Engineer: The most distinctive residue of this site is a lysine on a helix of the target, flanked by two tyrosines. The target is an Immunity protein 45 domain-containing protein, possibly just one domain of it, and the binder is a nanobody.

Target sequence: MVKLIDFKENNICRGMVLRCKGKYPYEAIVDFLVCETPDSGAKTFQLIVISGFKAGAKYYQFPEESLPKDRSRYGLSTYWLRDNWYKYGYIDCPLEDVYIYESQVPTKFEL

Starting nanobody: EVQLVESGGGLVQAGGSLRLSCAASGFTSNNWRATWYRQAPGKEREWVAAINEGGSTNYADSVKGRFTISRDNSKNTVYLQMNSLKPEDTAVYYCNVLLWDSSGRLSEYWGQGTQVTVSS

Folding the sequences together gives this model.
Amino acid sequence: MVKLIDFKENNICRGMVLRCKGKYPYEAIVDFLVCETPDSGAKTFQLIVISGFKAGAKYYQFPEESLPKDRSRYGLSTYWLRDNWYKYGYIDCPLEDVYIYESQVPTKFEL
Amino acid sequence: EVQLVESGGGLVQAGGSLRLSCAASGFTSNNWRATWYRQAPGKEREWVAAINEGGSTNYADSVKGRFTISRDNSKNTVYLQMNSLKPEDTAVYYCNVLLWDSSGRLSEYWGQGTQVTVSS
């Protein structure tokens, strides 16, 4: 995984994870999964907690400005998220301490 | 109807202090964030300080160590304590509030602004 400030892709796609230093009510590490919203209206992305006691809880929906200007729905604009972390991010974790990785699901089925 | 009312602006000499207040009304949840912005004549609006629902803060580099944002949930009010003021801090200061509902949907509100003038 790499630091968000060093992430080279233009988009942060659904299924990617932001790993942050956590504070109460989270554990020392909190992982946020980038998810599509189910709303048929304005279609943006939201974060869902996938670590610790709060796993499965919604965090917050990002505004439409978070999307790339071409209106693609591949993911959040990486540039926008960095510029707007101070307001819309998990600001208990400074931007320079945020890591990004692809969510990995076990692909082997064991009986 | 959500309303934001800023107060506490005024004229102060360089090195002085001011405390801005932003009183929010029209909602009962503590699930909100506040950001102070400022805009000097002929310049773009810039963020200054932000505070999340749990009280954690973030500051623009130009004000770090001099300004302190805080909140009082019992009054739905956010404050900006401005110390060691410089002429460069002269601007209209705006309060911005983000409010999320139980579905995670976002609403954004702006105050009218309060003038801060720092004389040399």

With each chain numbered sequentially, how do they meet?

Analyst: Every structure and outcome here comes from computation, with nothing measured in a laboratory. That lysine, Lys87, forms a salt bridge with the binder's Glu108 and hydrogen bonds with its Tyr37 and Asn96. Beside it lie the target's Tyr86 and Tyr88, and nearby are its loops carrying Tyr60 and Ile91.

Engineer: The first trial changes binder Arg33 to Ile in CDR1 and Asn58 to Tyr in CDR2. What happens?

Analyst: The pair is predicted to weaken binding greatly. Arg33 normally hydrogen bonds to the target's Tyr59 and the backbone of Lys87 and Gly89, and rests on Tyr60, while Asn58 lies against Tyr86. Isoleucine cannot make those side-chain bonds, but the variant has no reliable pose and the blame cannot be divided. The starting design remains the parent sequence, the best so far, on which each trial builds.

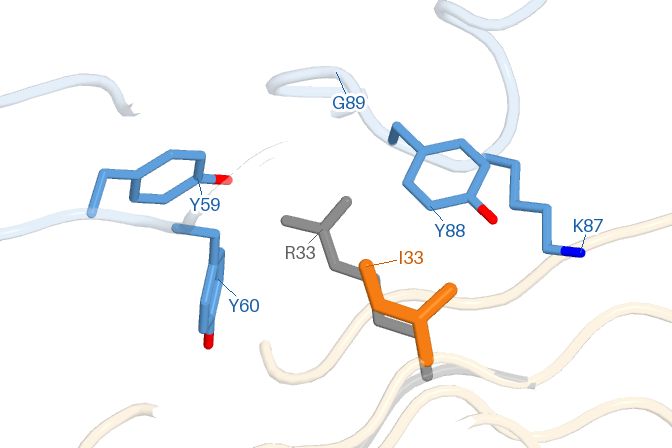
Arg33 to Ile, overlaid on the earlier pose near Tyr59, Tyr60, Lys87 and Gly89, with the old side chain gray, the new one orange and target residues blue. These views use one predicted model apiece and draw its polar contacts as dashes; the text goes by what most predictions agree on, which may be fewer bonds.

Engineer: What about Thr35 to Gln in CDR1, with Ser103 to Asp in CDR3?

Analyst: Predicted binding is essentially unchanged. Thr35 only grazes the target's Tyr86 and Lys87, whereas glutamine packs against Lys87. Asp103 turns a glancing contact with the target's Lys58 into a salt bridge. Exposed charge pairs compete with water, which may explain the lack of gain. Neither replacement is kept.

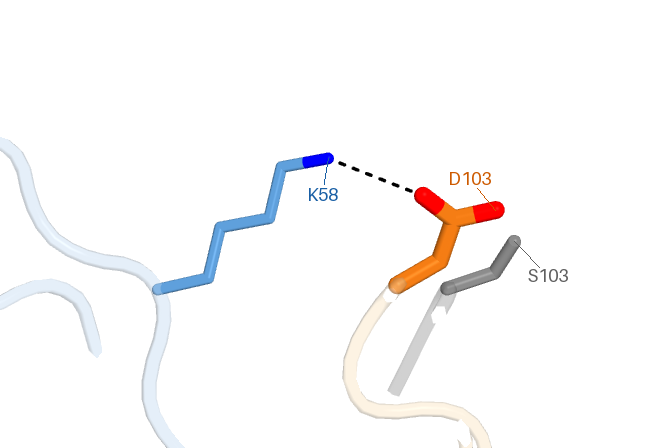
Ser103 to Asp beside the target's Lys58.

Engineer: And Arg33 to Leu, together with Ser56 to Asn in CDR2?

Analyst: This is predicted to weaken binding severely, so the parent sequence stands. Leucine lacks the arginine's hydrogen-bond donors, and Ser56's bond to the target's Asp92 may be disturbed too. With no dependable pose, the new contacts are unknown.

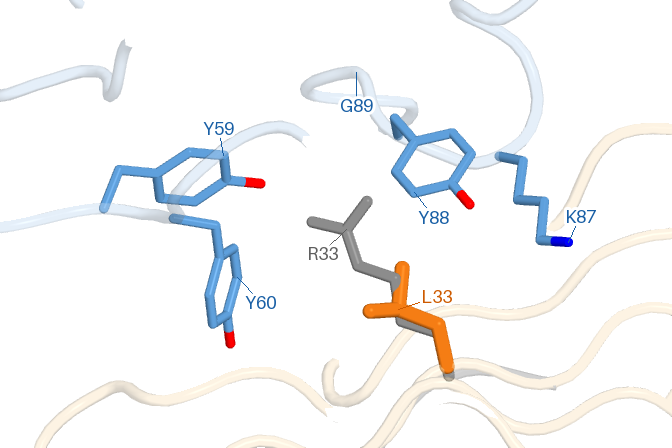
Arg33 to Leu, placed on the earlier pose among the target's Tyr59, Tyr60, Lys87 and Gly89.

Engineer: What does Trp100 to Phe do in CDR3?

Analyst: It is predicted to strengthen binding. Phenylalanine gives up tryptophan's hydrogen bond to the backbone of the target's Gln61 but still packs on Tyr60. Meanwhile, binder Ser103 gains a backbone hydrogen bond to Gln46, and binder Leu106 reaches Tyr88. The smaller ring may let CDR3 settle more snugly. Phe100 enters the parent sequence.

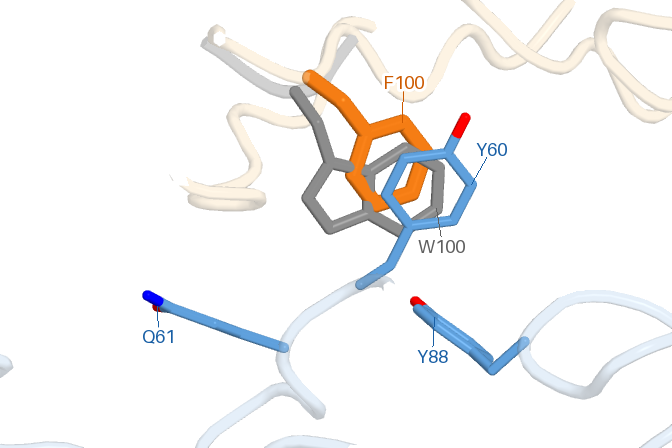
Trp100 to Phe with the target's Tyr60, Gln61 and Tyr88.

Engineer: In the same loop, how does Gly104 to Gln fare?

Analyst: The prediction is much weaker binding. Gly104 pairs backbone to backbone with the target's Gln61, while glutamine only brushes Lys58, Tyr59 and Gln61. Some new contacts form elsewhere, but binder Asn31 loses its hydrogen bond to Tyr60, and binder Tyr37 loses those to Tyr86 and Lys87. The close backbone approach probably depends on glycine's small size or flexibility, and glycine stays.

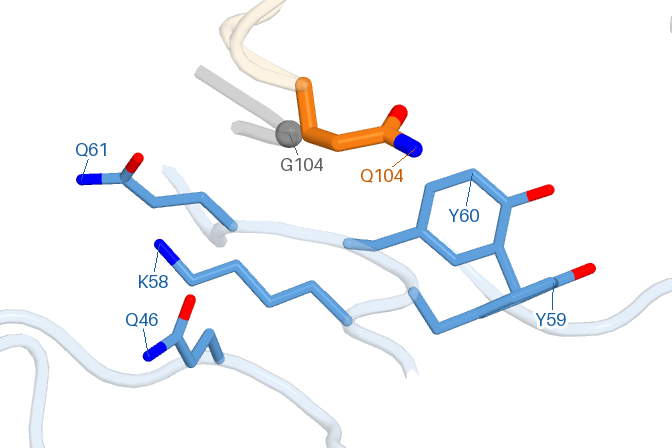
Gly104 to Gln near the target's Gln46, Lys58, Tyr59, Tyr60 and Gln61.

Engineer: What of Leu98 to Gly, also in CDR3?

Analyst: That is predicted to weaken binding sharply, and it is dropped. Leucine lies against the target's Lys87 and Tyr88, where glycine holds no lasting contact. Binder Asn31 and Glu53 also lose interactions with Tyr60. Lysine has a hydrocarbon stem, so leucine plausibly buries both that stem and the neighbouring ring while steadying the loop.

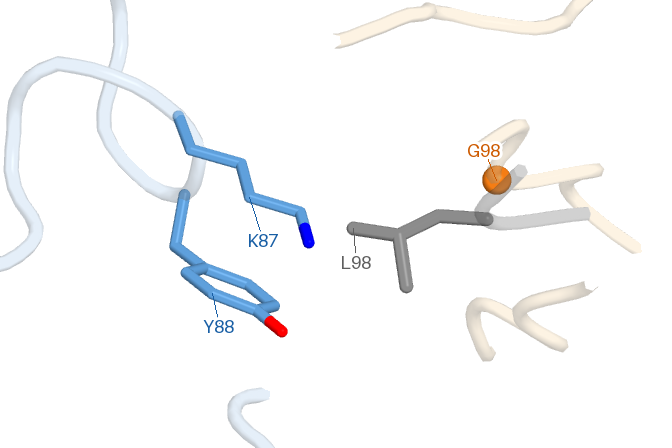
Leu98 to Gly opposite the target's Lys87 and Tyr88.

Engineer: Suppose CDR2 takes Glu53 to Leu and CDR3 takes Asn96 to Phe?

Analyst: Together they are predicted to weaken binding heavily. Glu53 hydrogen bonds to and packs on the target's Tyr60, and Asn96 hydrogen bonds to Lys87. Nonpolar side chains cannot supply those bonds, though either replacement could be responsible and no trustworthy pose emerges. Both are discarded.

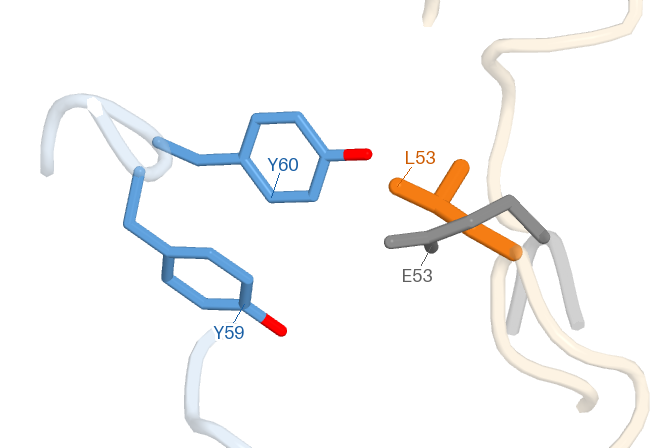
Leu in place of Glu53, superimposed on the earlier pose by the target's Tyr59 and Tyr60.

Engineer: How about Ser56 to Ala in CDR2, with Leu106 to Phe in CDR3?

Analyst: Stronger binding is predicted. Alanine trades serine's hydrogen bond to the target's Asp92 for packing on Ile91 and Asp92. Phe106 touches Pro63 and Tyr88 just as leucine does, but a broad ring may fit better against proline and tyrosine. Binder Thr35 and Ala50 also now rest on Tyr86. The credit belongs to the pair, and both join the parent sequence.

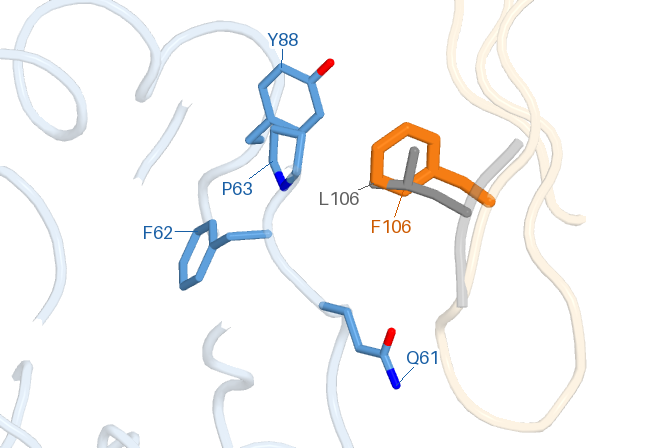
Leu106 to Phe alongside the target's Gln61, Phe62, Pro63 and Tyr88.

Engineer: What follows from Ala50 to Trp in CDR2?

Analyst: A large loss of binding is predicted. Alanine's methyl group already touches the target's Tyr86, so there is probably no room for tryptophan. That is an inference, since the variant finds no convincing pose. Ala50 is retained.

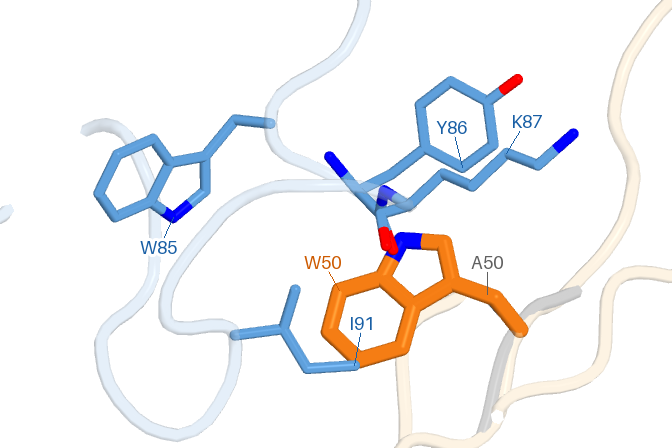
Ala50 to Trp, laid over the earlier pose near the target's Trp85, Tyr86, Lys87 and Ile91.

Engineer: And Arg33 to Glu in CDR1, on its own?

Analyst: It is predicted to weaken binding drastically, leaving no credible pose. Glutamate cannot donate hydrogen bonds to the backbone oxygens of the target's Lys87 and Gly89, and neither can isoleucine or leucine. This trial isolates the position, suggesting that arginine's reach and donors tie the Tyr59 loop to the helix. The parent sequence keeps Arg33.

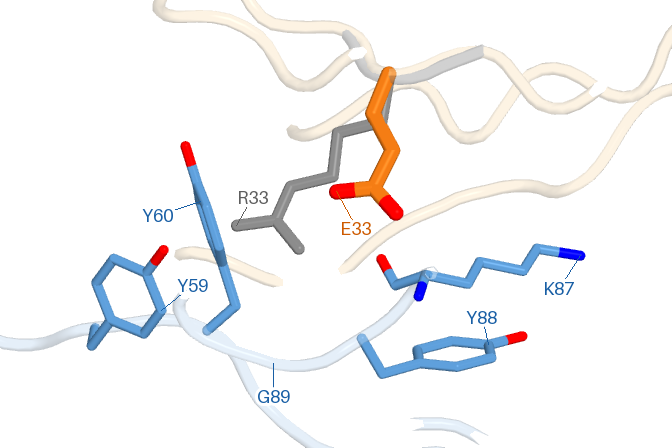
Arg33 to Glu, set on the earlier pose with the target's Tyr59, Tyr60, Lys87 and Gly89.

Engineer: What happens with Leu98 to Phe and Gly104 to Arg, both in CDR3?

Analyst: Binding is predicted to be far weaker, and neither carries forward. There is no reliable pose to inspect. Arginine may disrupt the backbone pairing with the target's Gln61, as glutamine does, and phenylalanine may crowd Lys87 and Tyr88. Whether Phe98 alone is tolerated remains open.

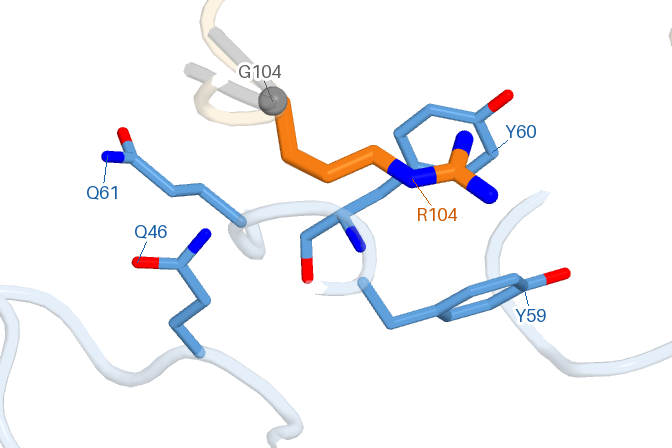
Gly104 to Arg, overlaid on the earlier pose near the target's Gln46, Tyr59, Tyr60 and Gln61.

Engineer: What about Thr35 to Val in CDR1 and Asn58 to Arg in CDR2?

Analyst: This combination is predicted to strengthen binding. Valine swaps threonine's hydroxyl for a methyl and packs on the target's Lys87 as well as Tyr86. Arg58 leaves asparagine's contact with Tyr86, hydrogen bonds to the backbone of Ile91 and Asp92, and lies along Ile91 and Pro94. Its long stem and polar tip seem suited to that loop, although the two effects are not separated. The parent sequence takes both.

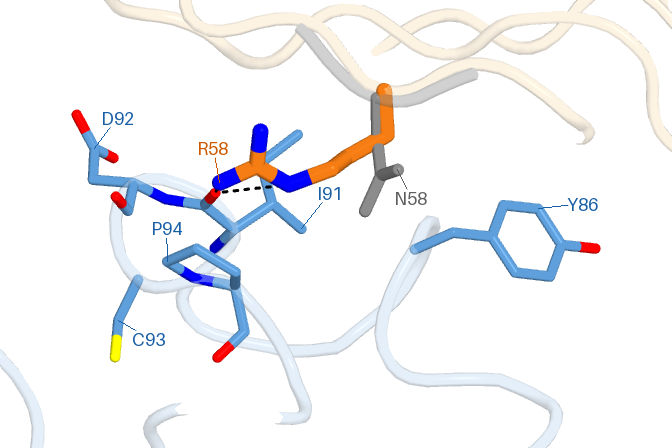
Asn58 to Arg with the target's Tyr86, Ile91, Asp92 and Pro94.

Engineer: How does Asn52 to Asp in CDR2 turn out?

Analyst: It is predicted to weaken binding. Asn52 by now hydrogen bonds to the target's Asp92 and packs on Ile91. Aspartate preserves the packing but replaces that bond with a negative charge close to another. Repulsion is the likely cost, and asparagine stays.

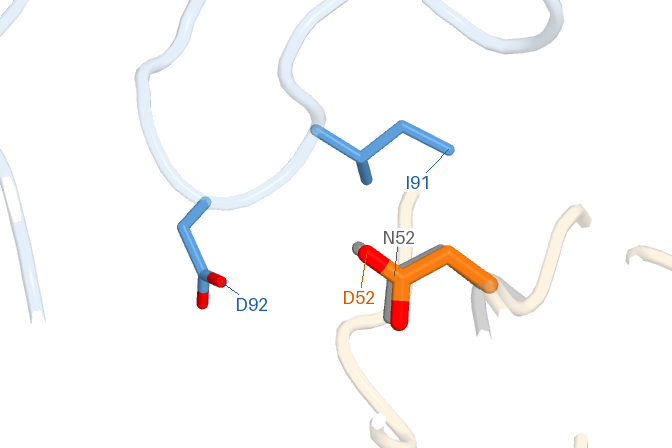
Asn52 to Asp next to the target's Ile91 and Asp92.

Engineer: And Ala56 to Asp in CDR2, with Ser103 to Gly in CDR3?

Analyst: Weaker binding is the prediction, so both are set aside. Asp56 gains a salt bridge to the target's Lys23, but loses alanine's packing on Ile91 and sits near the like charge of Asp92. Gly103 keeps the backbone bond to Gln46. That points toward the aspartate, though glycine could also loosen the loop.

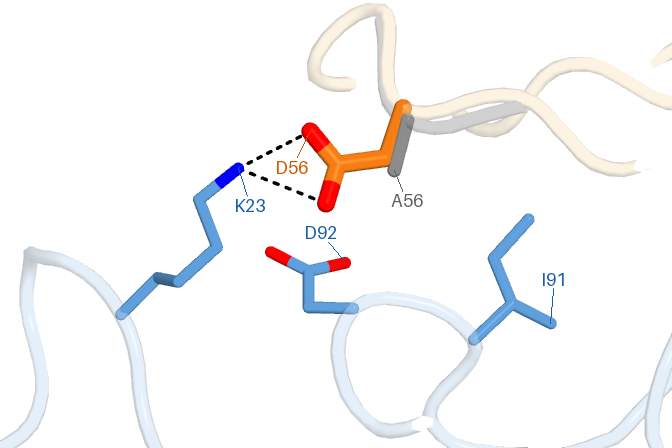
Ala56 to Asp among the target's Lys23, Ile91 and Asp92.

Engineer: What if Val35 to Thr in CDR1 comes with Phe106 to Leu in CDR3?

Analyst: Restoring these starting residues is predicted to weaken binding substantially. Threonine only skims the target's Tyr86 and Lys87, and leucine keeps Tyr88 but loses Pro63. Binder Tyr37 and Ala50 lose interactions with Tyr86, and Asn96 its bond to Lys87. As a pair, Val35 and Phe106 appear to help seat the helix, and they remain.

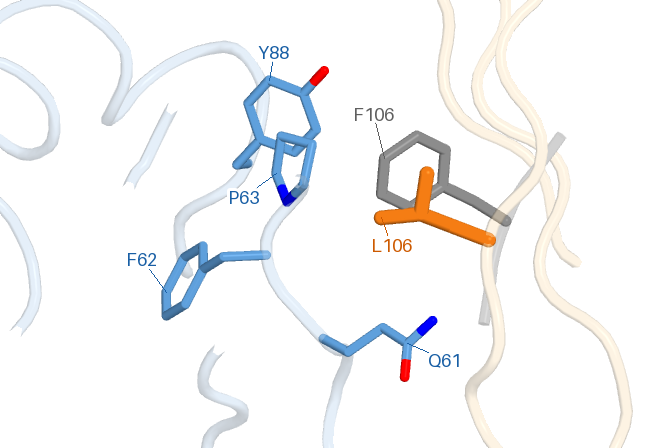
Phe106 to Leu near the target's Gln61, Phe62, Pro63 and Tyr88.

Engineer: What does Ser103 to His do in CDR3?

Analyst: Predicted binding stays about level. Histidine retains the backbone bond to the target's Gln46 and adds a hydrogen bond to Lys58. As in the trial with Asp103, reaching that lysine brings no evident benefit, so serine stays.

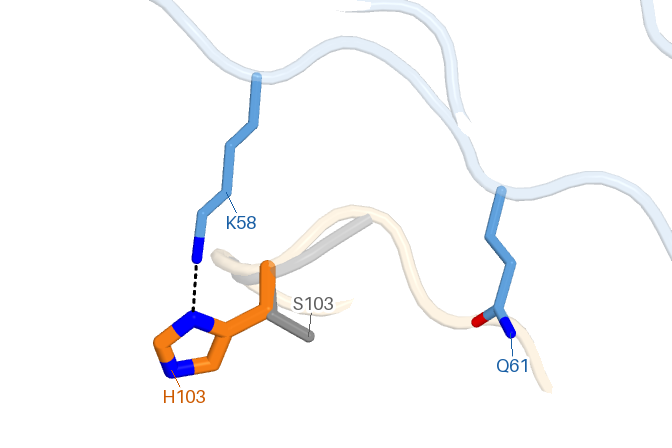
Ser103 to His beside the target's Lys58 and Gln61.

Engineer: Which design comes out best overall?

Analyst: It carries Thr35 to Val, Ser56 to Ala, Asn58 to Arg, Trp100 to Phe and Leu106 to Phe. Its interface is confidently modelled, and it is predicted to bind far more strongly than the start.

Final nanobody: EVQLVESGGGLVQAGGSLRLSCAASGFTSNNWRAVWYRQAPGKEREWVAAINEGGATRYADSVKGRFTISRDNSKNTVYLQMNSLKPEDTAVYYCNVLLFDSSGRFSEYWGQGTQVTVSS

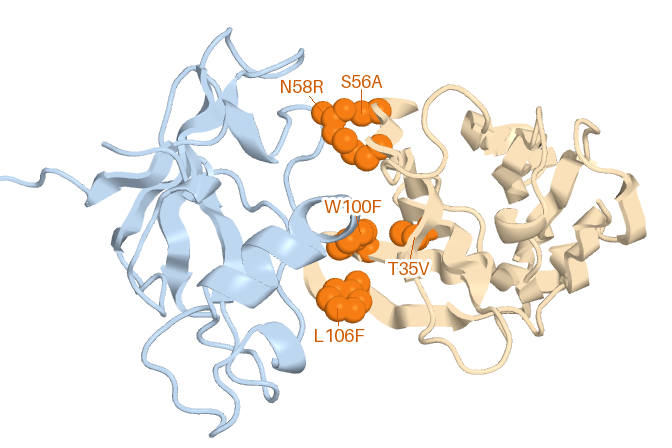
The whole final complex, with the target pale blue, the binder pale orange and side chains that differ from the start as orange spheres.

Engineer: So what does this target want from a binder?

Analyst: The predictions favor enclosing its Tyr86, Lys87 and Tyr88 with fitted nonpolar side chains, the binder's Ala50, Val35, Leu98 and Phe106, while Tyr37, Asn96 and Glu108 meet the lysine's charged tip. Binder Arg33 links that helix to the target's Tyr59 and Tyr60. Against Tyr60, Phe100 is preferred to tryptophan, with Asn31 and Glu53 supplying hydrogen bonds, and Gly104 allows backbone pairing with Gln61. The target's Ile91 and Asp92 suit neutral Asn52, small Ala56 and long, positive Arg58, though the last two, like Val35 and Phe106, are judged only in pairs.

The predictions argue against replacing Arg33, adding bulk at binder positions 50 or 104, stripping the side chain from 98, or placing negative charge near the target's Asp92. Extra polar contacts to its Lys58 appear to offer little.